Interviewer: A methionine at the very tip of the target's chain sits within the binding site. The target is ACR from Pelotomaculum, possibly a single domain of it, and the binder is a nanobody, numbered sequentially rather than by an antibody scheme.

Target: MQLMNITNGAVLAEVIRVAGDFKTRLKGLIGRTGLKDDEALIIQPCSSVHTCFMSFTIDVVFLSSELYILRTMEHMRPYRFSPIIAGSRMVVELPAGRLAATSTGVGHQLKLLVKEAL

Starting nanobody: QVQLVESGGGSVQAGGSLRLSCAASGVVDSIFLWGWFRQAPGKQREFVAAILIIVDLPYYADSVKGRFTITRDNAKNTMYLQMDSLKPEDTAVYYCNANVVEDGVVRSKYWGQGTQVTVSS

Backbone model:
């Protein structure tokens, strides 16, 4: 499964982690030094995030129900809070620098691509 | 562990319609992406349509876009594929598929047994 920017064709991640609440997100991040280059963490439902108890920097994408990017926060440092993003239904957390490296920004649309089944 | 059971397959003339159903049981709350693949004789299995559950967002293959509609009924844990304006090239075995979150990762896939759709000229 891939997370792709279908506006420009860039692949953002190939390993998808999902968290439905803060406890699940924190549990998946405890003891880690970062997201792997091919990882994305999806948080849903979500209209704001914080990076408390993290030890690494991330890129953050706020998405509409149709996966249009409403807001980005590049290189969000630990112990920070985002504003509440109106219309955000899902948040994706990516390795720091991924948005810049893929030229991904507000107004772009993402898609989760289903690979051929085995 | 998720179990998927398809129904609604059959034979129809070109231009006709069918509705496929996929009933899910087991740990259905773990389903992340839920959809349909098809396999025609002599071809590889191909993507048809899916719903991203968390935002209720449908995806379609280009070959079916505008003709097929994927929906779900949360109360019945059932997903539907409404297939309109059917063509002979839609003839295939249709498989229900679920991508499931386990240990916080979208990792496991579950398949139904398949239902035959035949579209005659």
């Amino acid at each position: 499964m891939q997370l792709m920017n279908i506006t420009n064709g860039a692949v953002l991640a190939e390993v998808i982690r999902v968290a439905g609440d803060f406890k699940t997100r924190l549990k998946g991040l405890i003891g880690r030094t970062g997201l792997k280059d091919d990882e994305a963490l999806i948080i849903q439902p979500c209209s704001s995030v914080h990076t408390c108890f993290m030890s690494f920097t991330i890129d953050v994408v706020f998405l509409s129900s149709e996966l249009y990017i409403l807001r980005t926060m590049e290189h969000m440092r630990p112990y920070r809070f985002s504003p509440i993003i109106a219309g955000s239904r899902m948040v994706v957390e990516l390795p720091a620098g991924r948005l810049a490296a893929t030229s991904t920004g507000v107004g772009h649309q993402l898609k989760l691509l289903v690979k051929e089944a085995l | 562990q998720v179990q998927l059971v398809e129904s609604g397959g059959g034979s129809v003339q070109a231009g006709g319609s069918l509705r496929l159903s996929c009933a899910a049981s087991g740990v259905v709350d773990s389903i992340f992406l839920w959809g349909w693949f098809r396999q025609a004789p002599g071809k590889q299995r191909e993507f048809v349509a899916a719903i991203l559950i968390i935002v209720d967002l449908p995806y379609y293959a280009d070959s079916v876009k505008g003709r097929f509609t994927i929906t779900r009924d949360n109360a019945k844990n059932t997903m539907y594929l409404q297939m309109d304006s059917l063509k002979p090239e839609d003839t295939a075995v249709y498989y229900c598929n679920a991508n499931v979150v386990e240990d916080g990762v979208v990792r496991s896939k579950y398949w139904g047994q398949g239902t035959q759709v035949t579209v005659s000229s």

How does the nanobody meet that residue?

Designer: Its Phe32, Leu33, Asn99 and Val106 all rest against the target's Met1. Every structure and binding outcome here comes from computation, with no experimental measurement behind it.

Interviewer: Each step changes the nanobody and is compared with the baseline, the best design so far. What about Leu52Asn + Gly104Tyr? Leu52 in CDR2 touches the target's Leu67 and Leu112, and Gly104 in CDR3 forms a backbone hydrogen bond with its Val18.

Designer: The predicted effect is strongly negative, and no reliable binding arrangement emerges. A polar amide may suit those leucines poorly, though the bulky tyrosine could also contribute.

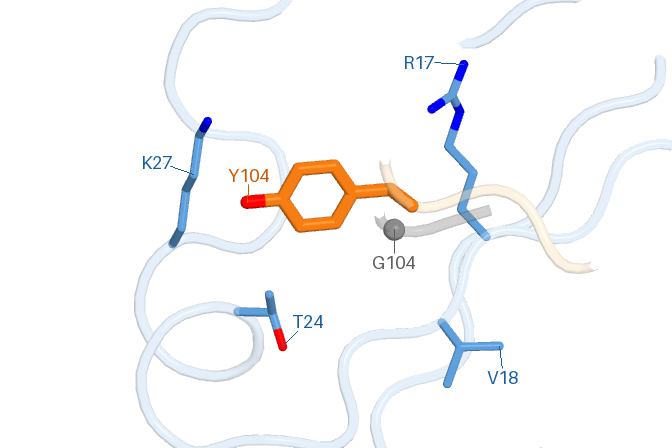
Gly104Tyr near the target's Arg17, Val18 and Thr24, with the old residue gray, the new one orange and the target's residues blue. Throughout, dashed lines are the polar contacts of just the one model drawn; the discussion ignores those that don't recur across predictions.

Interviewer: And Leu33Val + Ile54Phe? Leu33 in CDR1 meets the target's Met1 and Val114, while Ile54 in CDR2 meets Gln44 and Met90.

Designer: This is predicted to improve binding and becomes the baseline. Both positions keep their partners, although binder Phe32 loses the target's Ile16 and Ile42. A flat ring may cover Gln44 and Met90 better, but the changes share the credit.

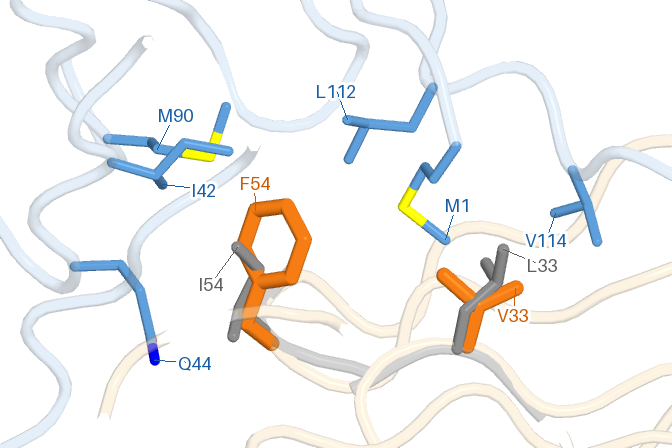
Ile54Phe and Leu33Val with the target's Met1, Gln44, Met90 and Val114.

Interviewer: Take Phe54Ile + Lys109Asp. Phe54 lies against the target's Gln44 and Met90, and Lys109 in CDR3 hydrogen-bonds to the backbone of its Lys115.

Designer: The pair is predicted to be very damaging, leaving the placement uncertain. The ring is gone, and aspartate puts a negative charge near the target's Glu116. Either could matter.

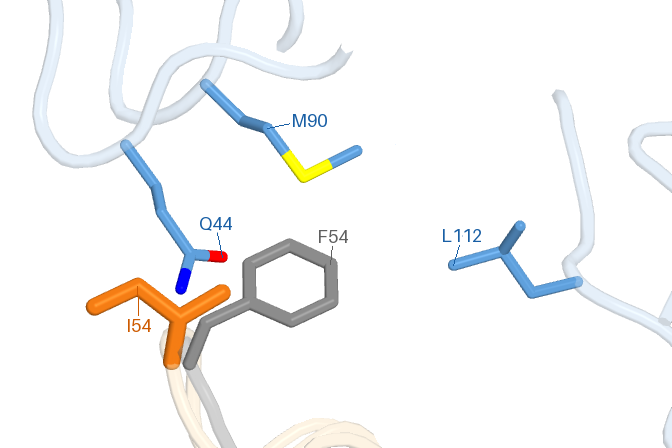
Phe54Ile beside the target's Gln44, Met90 and Leu112.

Interviewer: What of Phe54Tyr + Asn99Val? Phe54 has those same partners, and Asn99 in CDR3 touches the target's Met1.

Designer: They are predicted to impair binding severely, and the complex cannot be modelled with confidence. Perhaps the added hydroxyl fits badly, or branched valine disturbs CDR3.

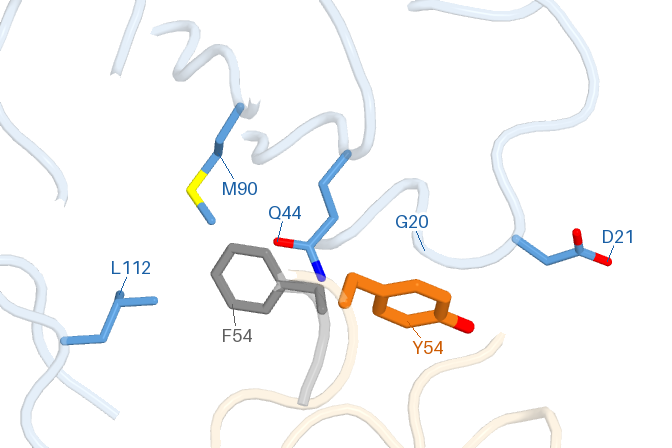
Phe54Tyr among the target's Asp21, Gln44 and Met90.

Interviewer: Then comes Asp56Gly + Asn97Asp. Asp56 in CDR2 has no lasting target contact, and Asn97 at the base of CDR3 only grazes the target's Val114.

Designer: The predicted effect is strongly positive, giving a new baseline. Neither position gains a contact. Elsewhere, binder Phe32 regains Ile16, Val55 reaches Arg89 and Lys109 meets Glu116, while Val33 loses Val114. Glycine may let CDR2 turn more easily, but the contacts don't reveal which change helps.

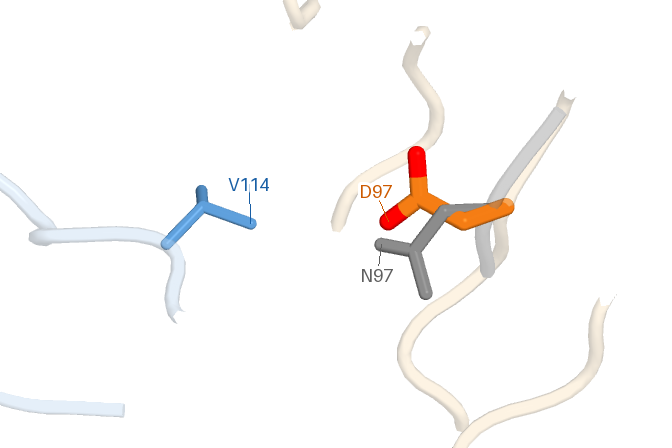
Asn97Asp near the target's Val114.

Interviewer: How does Phe54Ile + Lys109Pro fare? Phe54 now touches the target's Gln44, Pro45 and Arg89, and Lys109 engages its Lys115 backbone and Glu116.

Designer: It is predicted to be highly damaging, with no dependable model of the complex. Isoleucine offers less surface than the ring, and proline cannot donate a hydrogen bond, so both are suspects.

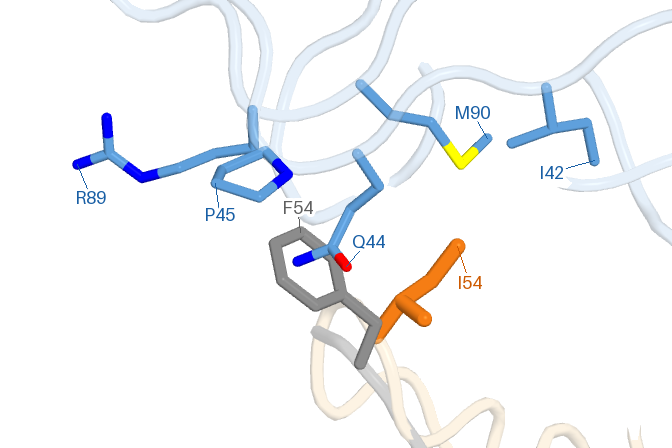
Phe54Ile with the target's Gln44, Pro45 and Arg89.

Interviewer: Consider Val105Trp + Lys109Ile. Val105 in CDR3 leans on the target's Arg17, and Lys109 still meets Lys115 and Glu116.

Designer: Here the predicted effect is sharply negative, and the nanobody's position is unresolved. Isoleucine removes a positive charge beside glutamate, while tryptophan may be awkwardly large.

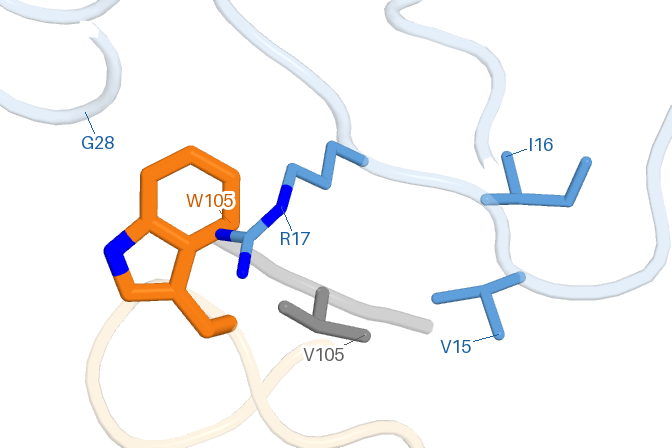
Val105Trp, laid onto the earlier design's pose, near the target's Val15, Ile16 and Arg17.

Interviewer: And Val33Leu + Val101Thr? Val33 touches the target's Met1, and Val101 in CDR3 touches its Val18.

Designer: That is predicted to impair binding greatly, and no convincing arrangement appears. Threonine makes a nonpolar contact more polar, and leucine adds bulk. Yet the starting design accommodates Leu33, so a simple clash is a doubtful explanation.

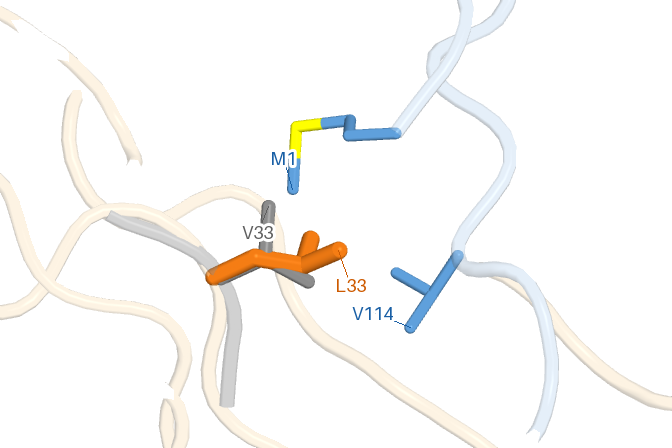
Val33Leu beside the target's Met1 and Val114.

Interviewer: What happens with Val55His + Lys109Tyr? Val55 in CDR2 contacts the target's Ser65 and Arg89, while Lys109 contacts Lys115 and Glu116.

Designer: The combination is predicted to be very damaging and yields no trustworthy placement. Losing lysine's charge is again plausible as a cause, though histidine could also crowd CDR2.

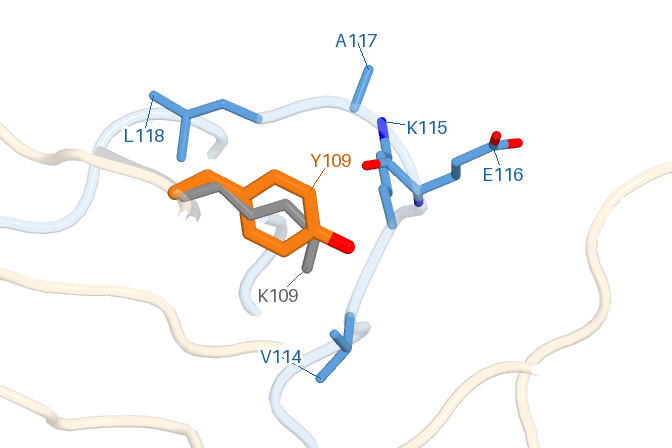
Lys109Tyr, laid onto the earlier design's pose, by the target's Lys115, Glu116 and Leu118.

Interviewer: Now Phe32Leu + Val33Leu, both in CDR1. Phe32 spans the target's Met1, Ile16, Val18 and Leu112, and Val33 adjoins Met1.

Designer: A large negative effect is predicted, with the binding geometry left in doubt. Leucine may be too small to fill that hydrophobic patch as Phe32 does, but Val33Leu clouds the attribution.

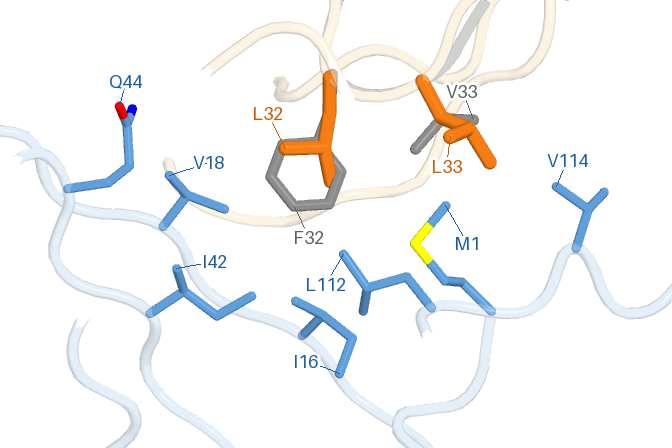
Phe32Leu and Val33Leu with the target's Met1, Ile16, Val18 and Leu112.

Interviewer: What about Phe32Met + Tyr59Leu? Phe32 covers that patch, while Tyr59 in CDR2 touches the target's Lys111 and hydrogen-bonds to its Leu112 backbone.

Designer: These are predicted to impair binding heavily, and no credible complex results. Both aromatic rings disappear, along with tyrosine's hydroxyl, so being hydrophobic may not be enough at one or both positions.

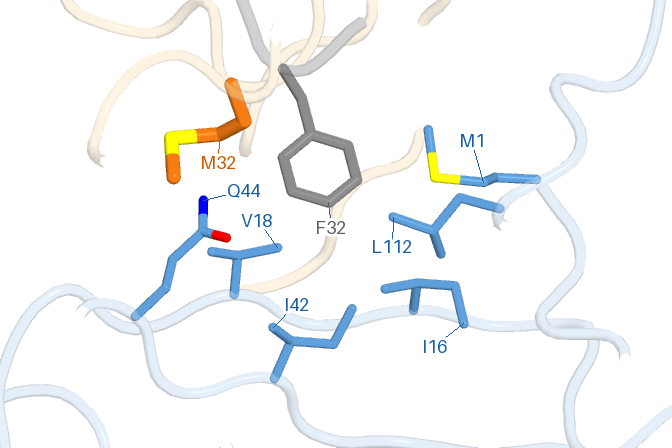
Phe32Met among the target's Met1, Ile16, Val18 and Leu112.

Interviewer: And Ala50Ser + Val101Thr? Ala50 in CDR2 just brushes the target's Val114, and Val101 rests on its Val18.

Designer: The pair is predicted to be tolerated, with essentially no difference, and the baseline stays. Ser50 still brushes Val114, and Thr101 only skims Val18. Binder Val33 regains Val114, while Tyr59 loses its hydrogen bond. Threonine's tolerance here casts suspicion on Val33Leu in the earlier pairing.

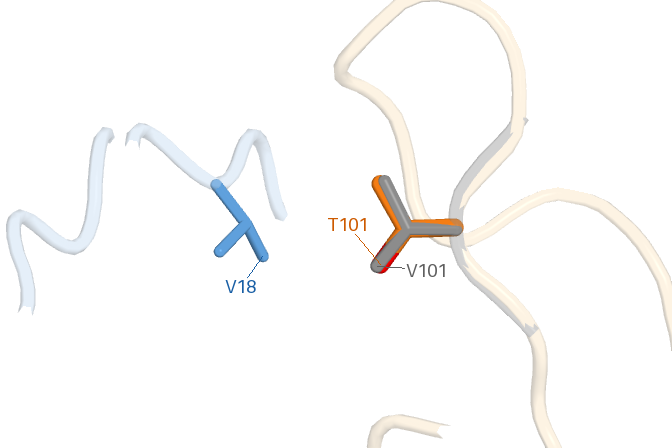
Val101Thr next to the target's Val18.

Interviewer: Take Leu52Ala + Leu57Ala in CDR2. Leu52 meets the target's Leu67 and Leu112, and Leu57 meets Glu66 and Leu67.

Designer: The predicted effect is markedly negative. Neither alanine holds a steady contact, binder Phe54 loses Pro45 and Arg89, and Val55 loses Arg89. Gly56 gains a backbone hydrogen bond to Ser65 and Val33 reaches Val114, but these apparently cannot replace the hydrophobic cover around the target's Leu67.

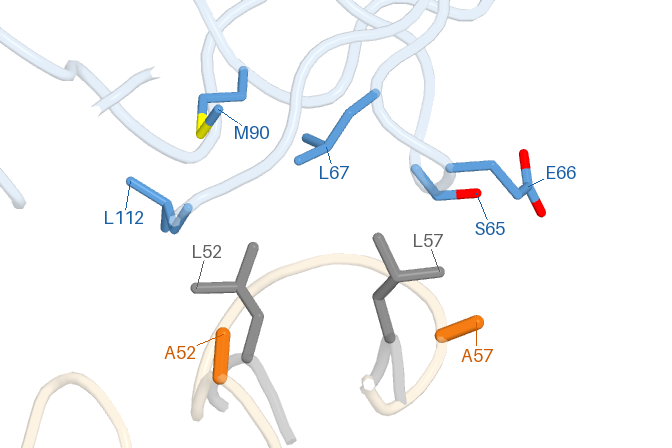
Leu52Ala and Leu57Ala with the target's Glu66, Leu67 and Leu112.

Interviewer: How about Phe54Leu + Gly104Phe? Phe54 touches the target's Gln44, Pro45 and Arg89, and Gly104 pairs with its Val18 backbone.

Designer: Together they are predicted to be highly damaging. Leu54 retains only Gln44, and binder Val55 loses Arg89. Phe104 keeps the backbone bond and adds the target's Thr24, so the visible losses point toward position 54, although strain from replacing glycine remains possible.

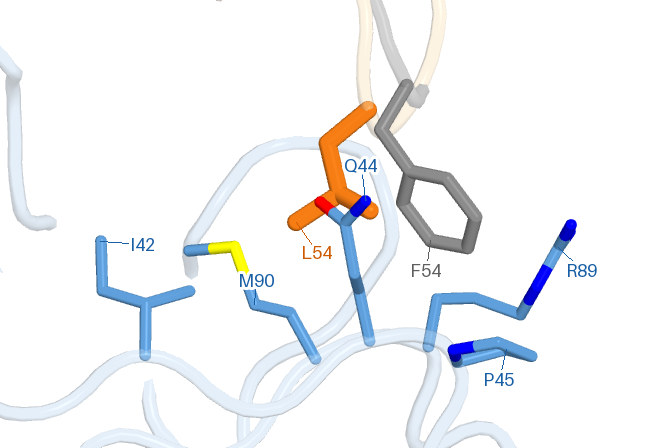
Phe54Leu beside the target's Gln44, Pro45 and Arg89.

Interviewer: What of Val28Thr + Tyr59Trp? Val28 in CDR1 has no persistent target contact, while Tyr59 touches the target's Lys111 and bonds to its Leu112 backbone.

Designer: This is predicted to be advantageous and is carried forward as the baseline. Trp59 preserves the hydrogen bond and trades Lys111 for packing against Leu112 and Val114. Indole offers both a donor and a broad nonpolar face, which probably helps. Thr28 stays clear of the target, though an indirect contribution is possible.

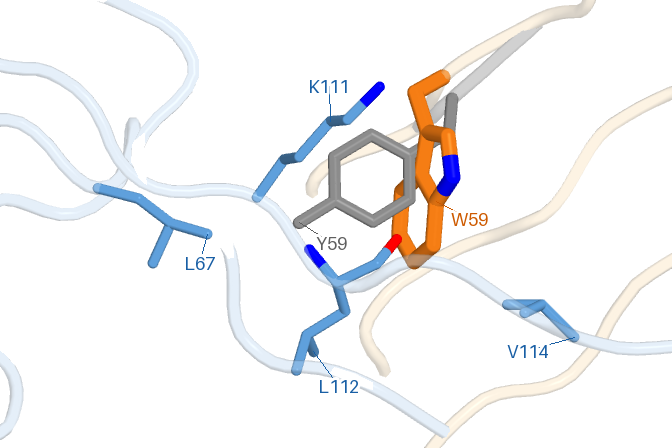
Tyr59Trp with the target's Lys111, Leu112 and Val114.

Interviewer: And Asn99Lys + Gly104Asn? Asn99 sits against the target's Met1, and Gly104 bonds to its Val18 backbone.

Designer: The changes are predicted to impair binding substantially. Lys99 leaves Met1 for Val114, while Asn104 keeps the backbone bond and adds another to Val18. Binder Phe32 swaps Ile16 for Gln44, Phe37 loses Lys115 and Arg45 loses Glu116. The long lysine may displace the interface, or the loop may need glycine's flexibility.

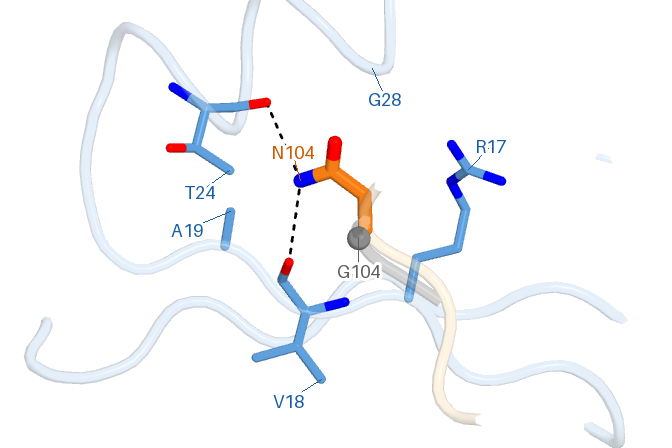
Gly104Asn near the target's Arg17, Val18 and Ala19.

Interviewer: Consider Val105Trp + Lys109Asp. Val105 touches the target's Arg17, and Lys109 now reaches Leu118 as well as Glu116 and the Lys115 backbone.

Designer: The predicted effect is strongly negative. Trp105 keeps Arg17 and adds Val15, but Asp109 holds no steady contact. Binder Trp111 loses Glu116, Trp59 trades Val114 for Lys111, and Phe32 trades Ile16 for Gln44. Repulsion between aspartate and the target's Glu116 is plausible, though tryptophan may share the blame.

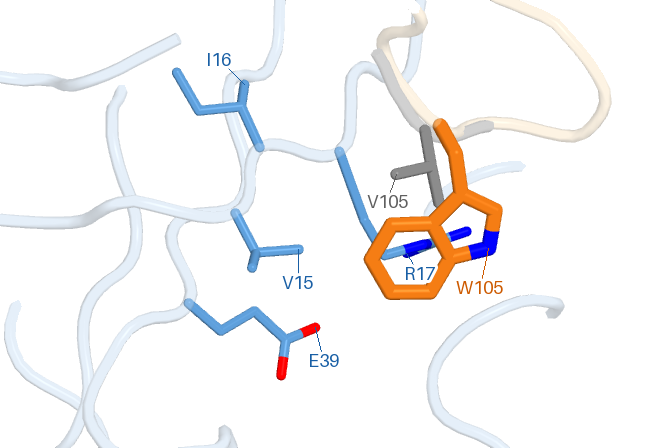
Val105Trp beside the target's Val15, Ile16 and Arg17.

Interviewer: What about Val33Ala + Phe54His? Val33 contacts the target's Met1, and Phe54 covers its Gln44, Pro45, Arg89 and Met90.

Designer: They are predicted to be severely damaging. Ala33 scarcely reaches Met1 or Val114, His54 keeps only Gln44, and binder Phe32 loses Ile16. Both replacements probably supply too little nonpolar surface.

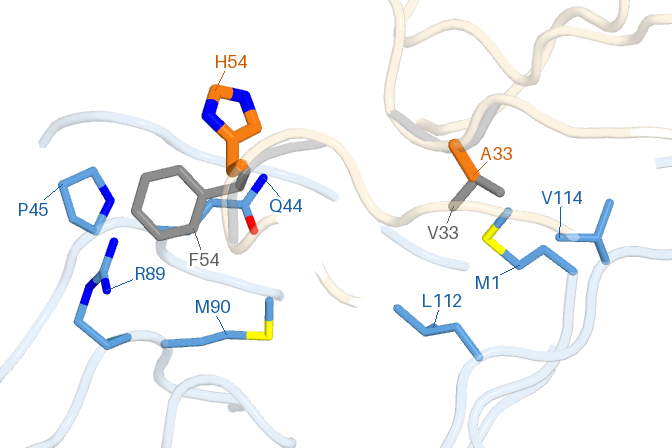
Phe54His and Val33Ala with the target's Met1, Gln44, Pro45, Arg89 and Met90.

Interviewer: Which design is best overall?

Designer: The one carrying Val28Thr + Leu33Val + Ile54Phe + Asp56Gly + Asn97Asp + Tyr59Trp. Its interface is modelled confidently, and it is predicted to bind far better than the start.

Final nanobody: QVQLVESGGGSVQAGGSLRLSCAASGVTDSIFVWGWFRQAPGKQREFVAAILIFVGLPWYADSVKGRFTITRDNAKNTMYLQMDSLKPEDTAVYYCDANVVEDGVVRSKYWGQGTQVTVSS

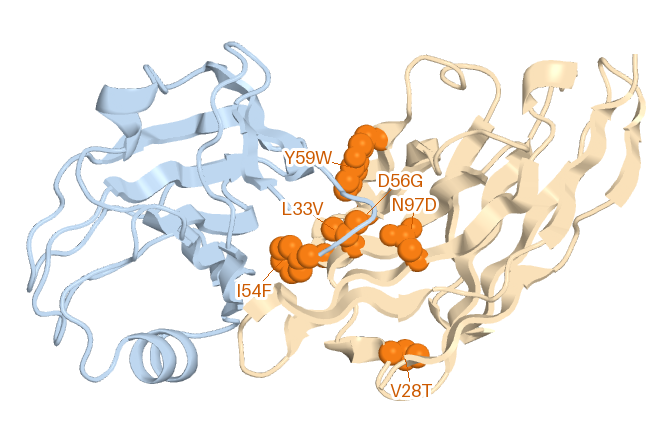
The whole final complex, with the target pale blue, the binder pale orange and side chains that differ from the start as orange spheres.

Interviewer: So what does this target want from a binder?

Designer: The predictions favor well-fitted hydrophobic side chains. Binder Phe32 covers the target's Met1, Ile16, Val18 and Leu112, with Val33 beside Met1. Phe54 spans Gln44, Pro45, Arg89 and Met90, Leu52 and Leu57 flank Leu67, and Trp59 combines packing with a hydrogen bond to Leu112.

In CDR3, they favor Gly104 and Val106 pairing with the target's backbone at Val18 and Ile16, and a long, positive Lys109 by Lys115 and Glu116. Framework Phe37 and Phe47 cover the target's Val114, and Arg45 forms a salt bridge with Glu116. Gly56 and Asp97 are worth keeping together despite their scant contact.

They disfavor replacing Phe32, Phe54 or Lys109, shortening the CDR2 leucines, and substituting Asn99 or Gly104. Because every change comes paired with another, these preferences are less certain for any single position than for the combinations.